# Mutating a nanobody against a gamma-glutamylcyclotransferase family protein

The target, from Fangia hongkongensis: MGRTDLLFSYGTLQDEKVQISTYKRTLNGKKDSLSGYRLSVIKITNPEVVRLSGKKEHPALVFTGDKADLVFGMVFELDHVELLLTDKYEGHDYLREEVTLDSGKKAWIYVPKGEVDA

The starting nanobody: QVQLVESGGGLVQAGGSLRLSCAASRRTFSIDAMAWFRQAPGKEREFVAKIDWERGYTTYGDSVKGRFTISRDKGKNTVYLQMDSLKPEDTAVYYCAAYEFDPYTGYYGQPDYWGQGTQVTVSS

The two are predicted to dock like this:
Amino acid sequence: MGRTDLLFSYGTLQDEKVQISTYKRTLNGKKDSLSGYRLSVIKITNPEVVRLSGKKEHPALVFTGDKADLVFGMVFELDHVELLLTDKYEGHDYLREEVTLDSGKKAWIYVPKGEVDA
Amino acid sequence: QVQLVESGGGLVQAGGSLRLSCAASRRTFSIDAMAWFRQAPGKEREFVAKIDWERGYTTYGDSVKGRFTISRDKGKNTVYLQMDSLKPEDTAVYYCAAYEFDPYTGYYGQPDYWGQGTQVTVSS
């Protein structure tokens, strides 16, 4: 039985076009939320991500530690290869971290490498 | 336009209990989560508890965990705060708040709507 990774997505990976380009399939997601974070915006430097998403600015999670802060998104099940493909899609501007979602599920998120507008 | 109306505040002795209610009256928003905050005189507003509307997941501030319970009645668009083992330090104006999630633009962290508050006073 292979390992399943959970990915919490609040941005462009929810888009079917991006999913098909990245994973060669659409994903089935379940609604969830992440406490202690807010959304901000970063400028994307990866030209392939800009091309696929159609946007030069993407939302980014910023840790606040404030339990009142809440970001809604979708949780997707990925196999390990698909997680590595996600790293390739995100990795130029983002780093992967594991968190516990409000449901209690452990999931991967991507956080910005650099400065984030507040 | 969303209106949040708190009720159930009052004066209670330390060790006692109160139950706050907050009814959401509105036509054009969907509730994704509701919360309680409080503000004592001269202090910053403090997070108390929140509840995911559809799934019921709860989060509590450290100072109230184990003593307060948040719940909701989806049919009445109402959130409740059961406050047990009350302490004088719980004296504050308690505010109801609501979160509205847009799946395309995301949510920025803080609640979108706020009530006017209800006073809770805990005497020693």

The site centers on target strands carrying K31, S33, S35, L70 and F72, beside loops carrying K67, A68, D69 and D102. Numbering is sequential along each chain, with no antibody scheme, and all mutations are in the nanobody. The structures, and every gain or loss in binding, are computed rather than measured.

1. What does Y57R+Y107Q do to the starting design? Y57 in CDR2 rests against target D102 and S103, while Y107 in CDR3 grazes target L39. Prediction: affinity falls sharply. The variant cannot be placed reliably on the target, and neither mutation can be singled out.

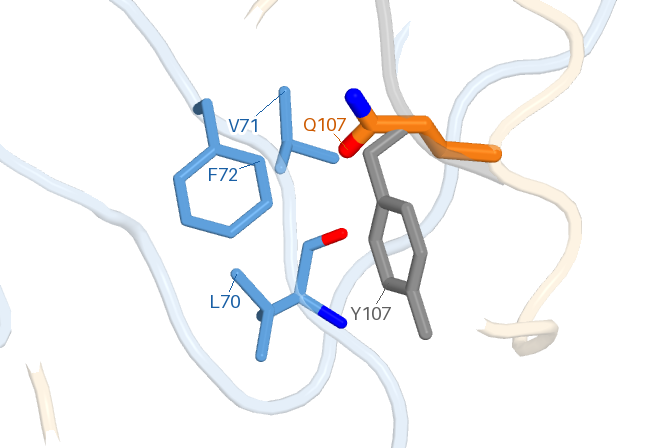
Y107Q near target L70, V71 and F72, with the old side chain gray, the new one orange and target residues blue. Each close-up shows one of several predicted models, with close polar atoms joined by dashes; the description keeps to bonds found in a majority of the models.

2. How does A33P+Y108F fare? A33 in CDR1 lightly touches target L70 and F72, and Y108 brushes target R38 and L39. Prediction: the pair is expected to hurt. No dependable binding arrangement emerges. Proline may distort CDR1, though the lost tyrosine hydroxyl could also matter.

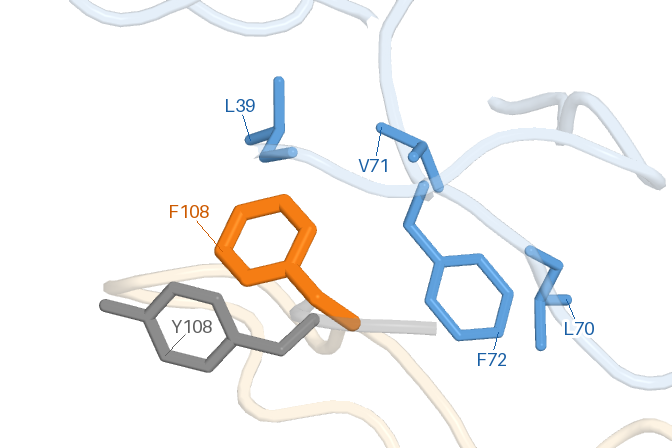
Y108F with target L39, L70, V71 and F72.

3. What about reversing a charge with R55E? R55 in CDR2 lies against target K31. Prediction: binding weakens. A glutamate near a lysine looks sensible, but the modelled complex is too uncertain to explain the loss.

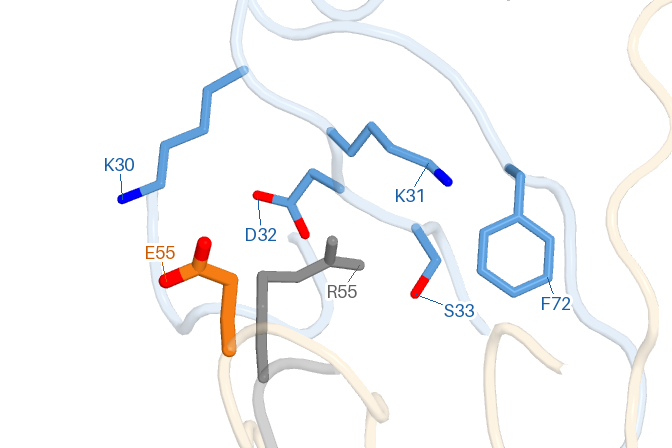
R55E with target K30, K31, S33 and F72.

4. What follows from D52N+Q110R? D52 skims target S33 and F72, and Q110 hydrogen-bonds to target D69. Prediction: affinity rises, making this the current lead. N52 gains a hydrogen bond to target S33, while R110 sits near the like charge of target R38. A neutral amide may suit this strand better than a carboxylate, but the two contributions cannot be separated.

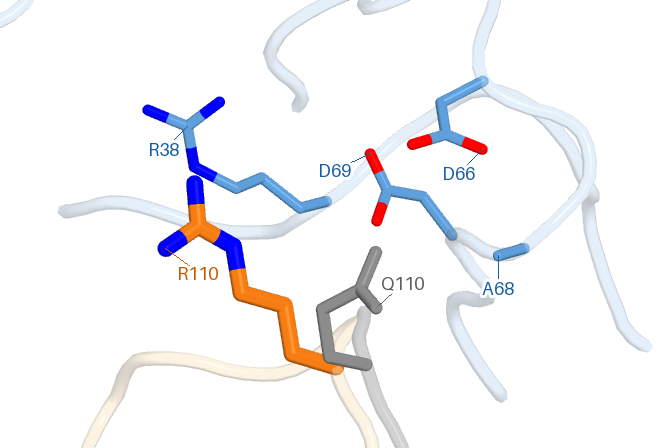
Q110R with target R38, D66, A68 and D69.

5. How do the added rings of D32F+G106Y affect the current lead? Nanobody D32 leans on target F72, and G106 just reaches target L39. Prediction: they are expected to hurt. F32 meets target L70 and F72, and Y106 meets target P59. The extra packing does not explain the decline.

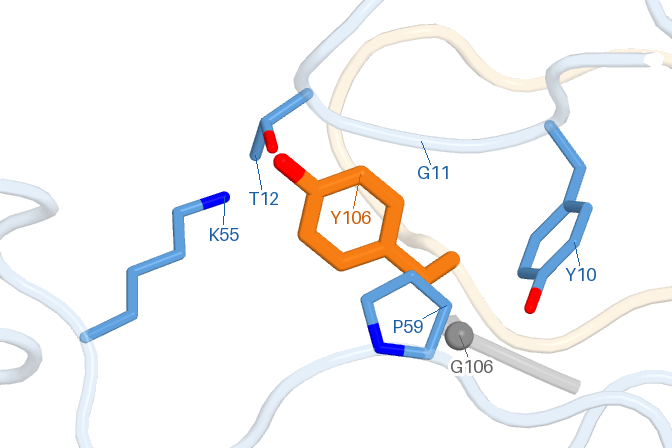
G106Y with target Y10, K55 and P59.

6. What happens with D32L+Y108P? Nanobody D32 contacts target F72, and Y108 now rests on target L39. Prediction: binding weakens. L32 keeps the F72 contact, but P108 only grazes target R38, L39 and L70. Losing the ring or constraining the CDR3 backbone may contribute.

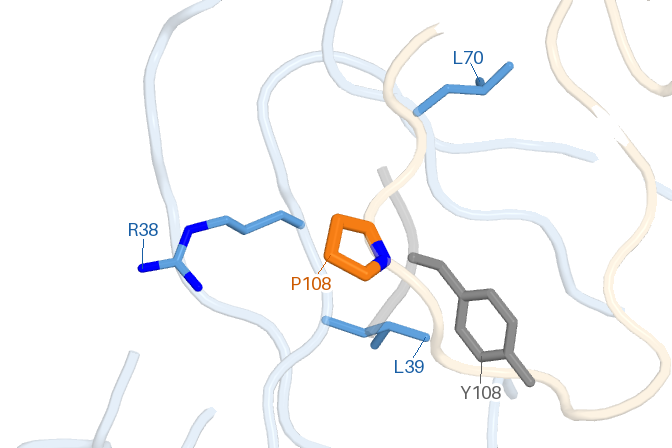
Y108P with target R38, L39 and L70.

7. What does D32S do alone? It replaces the aspartate beside target F72 with a small, neutral residue. Prediction: affinity falls. Serine still touches F72, so that contact is not enough. The aspartate's charge may matter, perhaps through attraction to target K31.

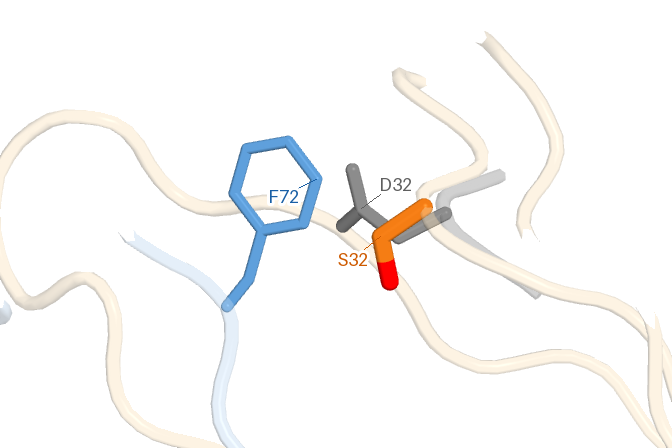
D32S with target F72.

8. How does Y108R+R110F compare? Y108 lies on target L39, and R110 is close to target R38. Prediction: the variant is inferior by the score. F110 settles against R38, but R108 makes only glancing contact, and N52 loses its hydrogen bond to target S33. These losses may outweigh any relief of charge repulsion.

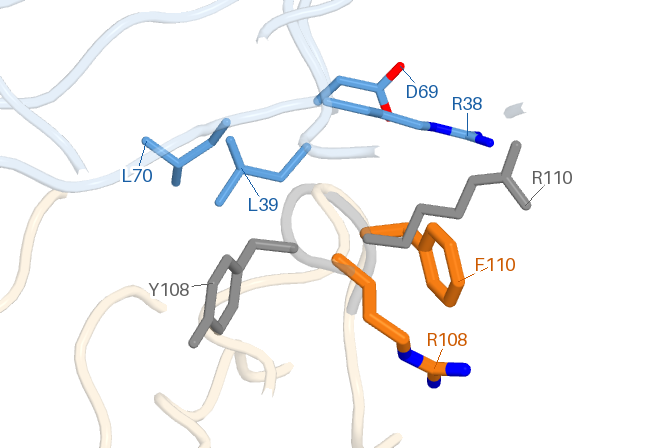
Y108R+R110F with target R38, L39, D69 and L70.

9. What comes of A33P+Y57I? A33 sits against target F72, and Y57 against target D102 and S103. Prediction: binding weakens greatly. The variant has no trustworthy placement. Both positions also changed in earlier losing pairs, which hints that their original residues matter without isolating either.

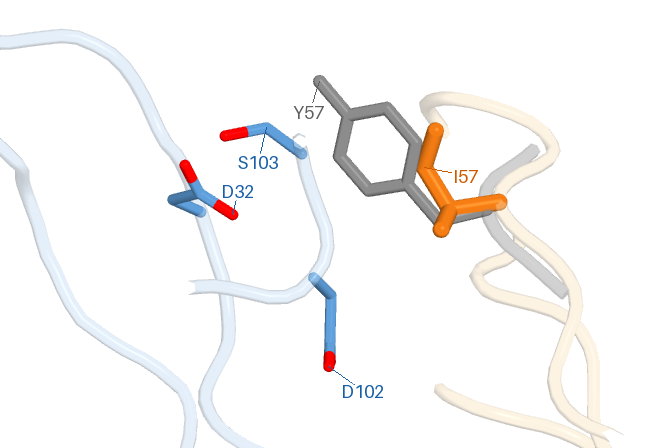
Y57I, laid onto the earlier design's pose, with target D32, D102 and S103.

10. What does R55E+T105N bring? R55 now only brushes target K30 and K31, and T105 has no lasting target contact. Prediction: the pair is expected to help, and it joins the current lead. Nanobody E55 and D32 both form salt bridges with target K31, N52 reaches target F72, and N105 still has no steady partner. Charge pairing is a plausible reason, but R55E alone lost in variant 3, so any benefit seems to depend on N105 or the earlier D52N+Q110R.

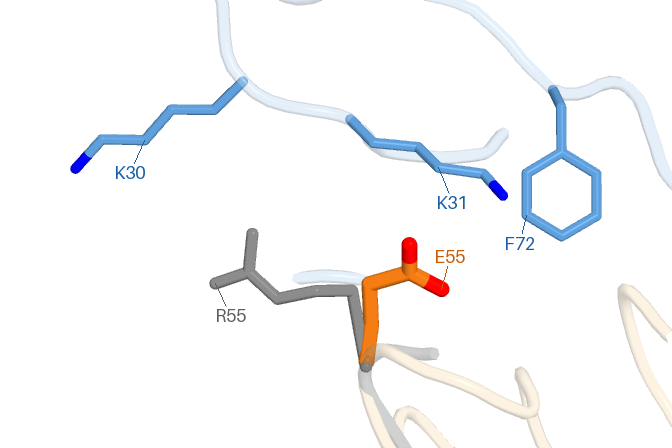
R55E with target K30, K31 and F72.

11. Where does K50S+Y57N land? K50 hydrogen-bonds to target S35 and the K67 backbone and touches L70, while Y57 covers target D102 and S103. Prediction: affinity falls steeply. No reliable complex emerges. Shortening both side chains probably removes much of CDR2's support.

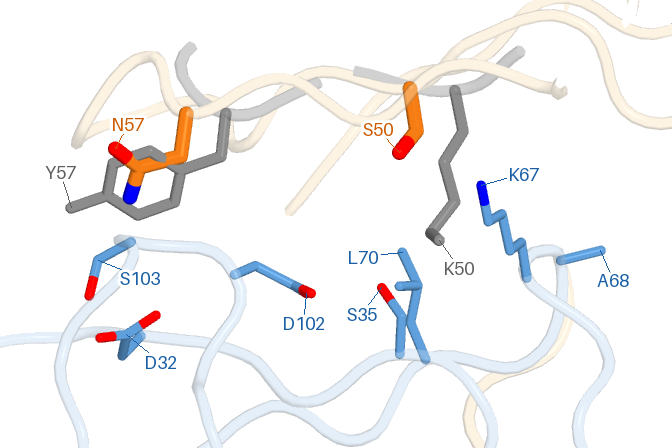
K50S+Y57N with target S35, K67, L70, D102 and S103.

12. What is the effect of Y99F+G106R? Y99 hydrogen-bonds to the target A68 backbone and presses on L70, and G106 skims target L39. Prediction: binding weakens. F99 keeps the L70 contact but lacks the hydroxyl for the hydrogen bond, a possible cost. R106 reaches target V41 and could share the blame.

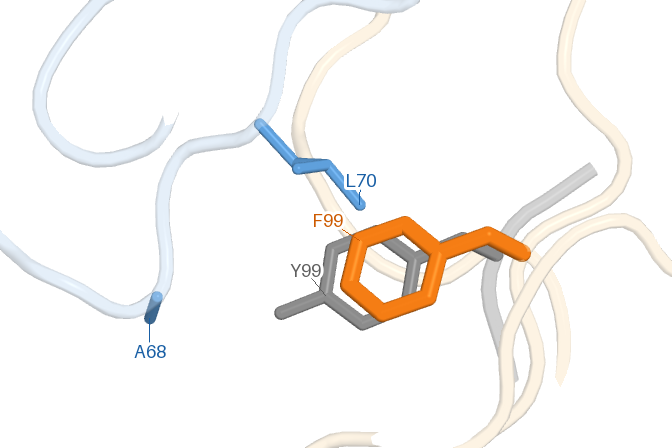
Y99F with target A68 and L70.

13. And K50S by itself? The lysine links target S35, the K67 backbone and L70. Prediction: the mutation is expected to hurt. Serine scarcely reaches L70 and makes neither hydrogen bond, and nanobody D32 loses its salt bridge to target K31. Although Y107 gains a bond to the target L70 backbone, position 50 seems to need lysine's length or charge.

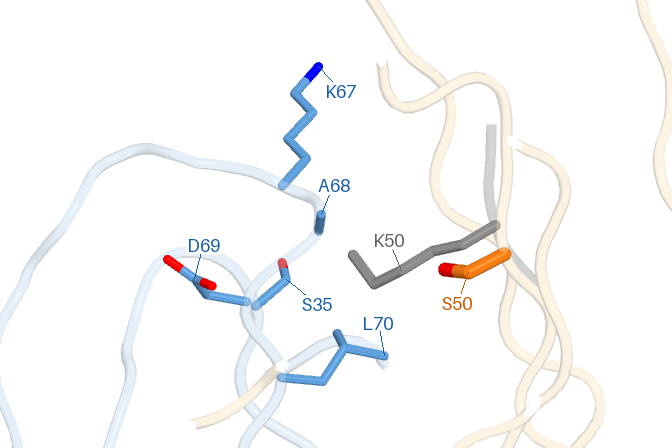
K50S with target S35, K67 and L70.

14. What does adding a side chain with G109K do? G109 shares a backbone hydrogen bond with target L70. Prediction: affinity is about unchanged, and the current lead stays. The bond survives, as it needs no particular side chain, and K109 touches target F72. Elsewhere, gains and losses may cancel, as K50 trades target S35 for D102.

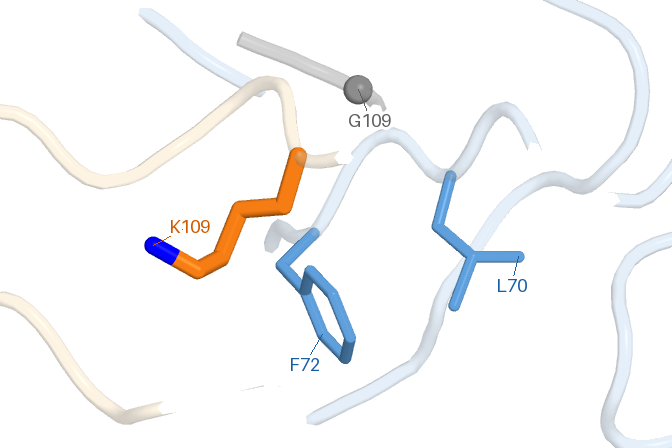
G109K with target L70 and F72.

15. How does T59N+Y108H turn out? T59 rests on target K67, and Y108 now lightly touches target R38 and L39. Prediction: binding holds roughly level, so the pair is not kept. N59 hydrogen-bonds to target S35, while K50 exchanges its bonds to target S35 and K67 for a salt bridge with D102. H108 only grazes target R38.

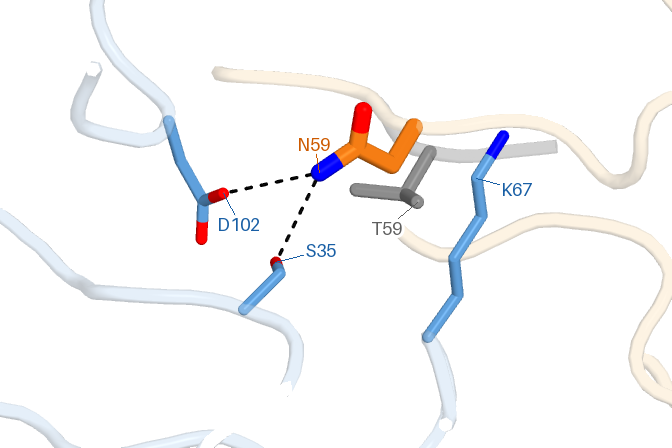
T59N with target S35, K67 and D102.

16. What about E55W+F101M? E55 forms a salt bridge with target K31, and F101 lies against target F72. Prediction: the variant is far inferior by the score. W55 bonds to the K31 backbone and M101 still meets F72, but N52 loses its hold on target S33 and F72. Giving up both a charge pair and an aromatic contact may explain the drop.

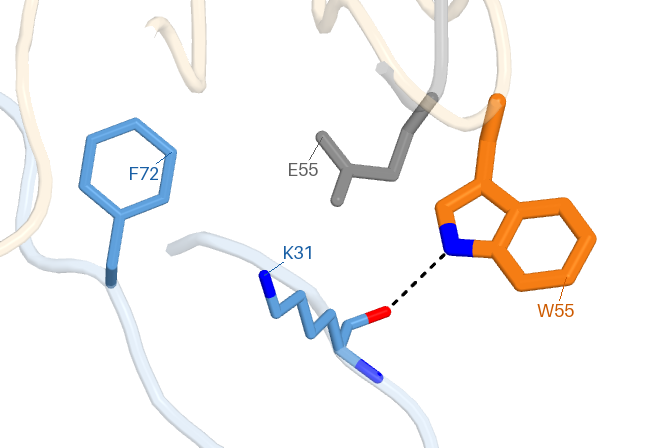
E55W with target K31 and F72.

17. What does T59N do on its own? The threonine touching target K67 changes, while Y108 stays. Prediction: binding strengthens, giving a new current lead. The nanobody shifts, and N59 hydrogen-bonds to target S35 and D102. K50 leaves target S35 and K67 for a hydrogen bond to S33 and a salt bridge with D102. Asparagine's amide, both donor and acceptor, seems to suit this polar patch, and Y108H probably offset the gain in variant 15.

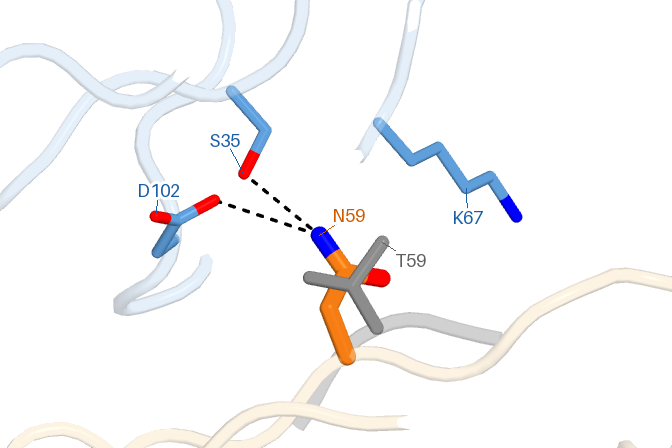
T59N alone, with target S35, K67 and D102.

18. How does D32L+A33T fare? Both original CDR1 residues contact target F72. Prediction: affinity falls. L32 stays on F72 and T33 meets target L70, while K50 and N52 both lose their hydrogen bonds to target S33. Other bonds form, but the altered CDR1 may unsettle the neighboring polar network.

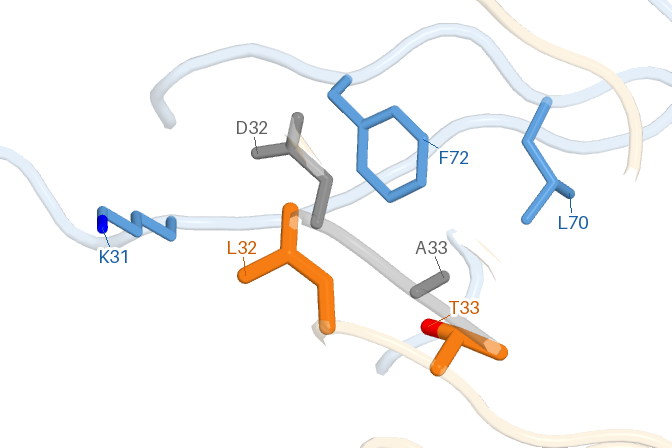
D32L+A33T with target K31, L70 and F72.

The best design is variant 17, which carries D52N+R55E+T59N+T105N+Q110R. It is predicted to bind far better than the start, with moderate confidence in the modelled interface.

Its sequence: QVQLVESGGGLVQAGGSLRLSCAASRRTFSIDAMAWFRQAPGKEREFVAKINWEEGYTNYGDSVKGRFTISRDKGKNTVYLQMDSLKPEDTAVYYCAAYEFDPYNGYYGRPDYWGQGTQVTVSS

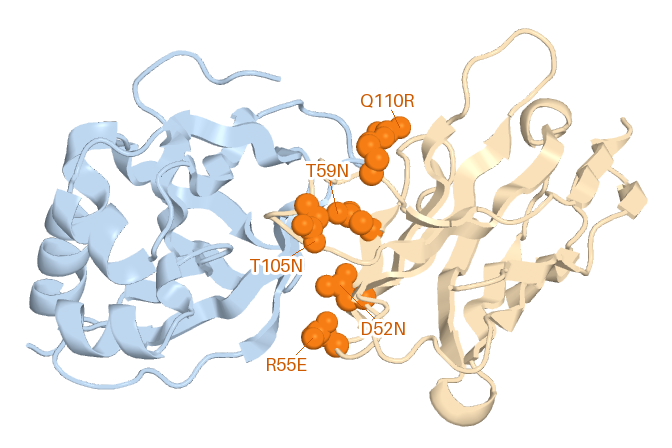
The final complex, with the target pale blue, the nanobody pale orange and side chains that differ from the start as orange spheres.

Against this target, the predictions favor aromatic packing bordered by polar contacts. Nanobody Y99 and F101 together cover target L70, V71 and F72, with Y99 also bonding to the A68 backbone. Y108 lies along target R38, L39 and S40, and position 109 supplies a backbone bond with either glycine or lysine. Framework residues F37, F47, Y60 and D62 hold the target loop at K67 and A68.

In CDR2, they favor lysine at 50 and amides at 52 and 59 for target S33, S35 and D102, with tyrosine at 57 alongside. Acidic residues at nanobody 32 and 55 appear to suit the surroundings of target K31, although their salt bridges do not persist in the final model. R110 ends up paired with target D66 and D69. The mutations at 52, 55, 105 and 110 arrived in pairs, so their individual worth is uncertain.

The predictions argue against serine at nanobody 32 or 50. With less certainty, since the evidence comes from pairs, they also disfavor replacing Y57 or Y108, putting proline at 33, a hydrophobic residue at 32 or a large one at 106.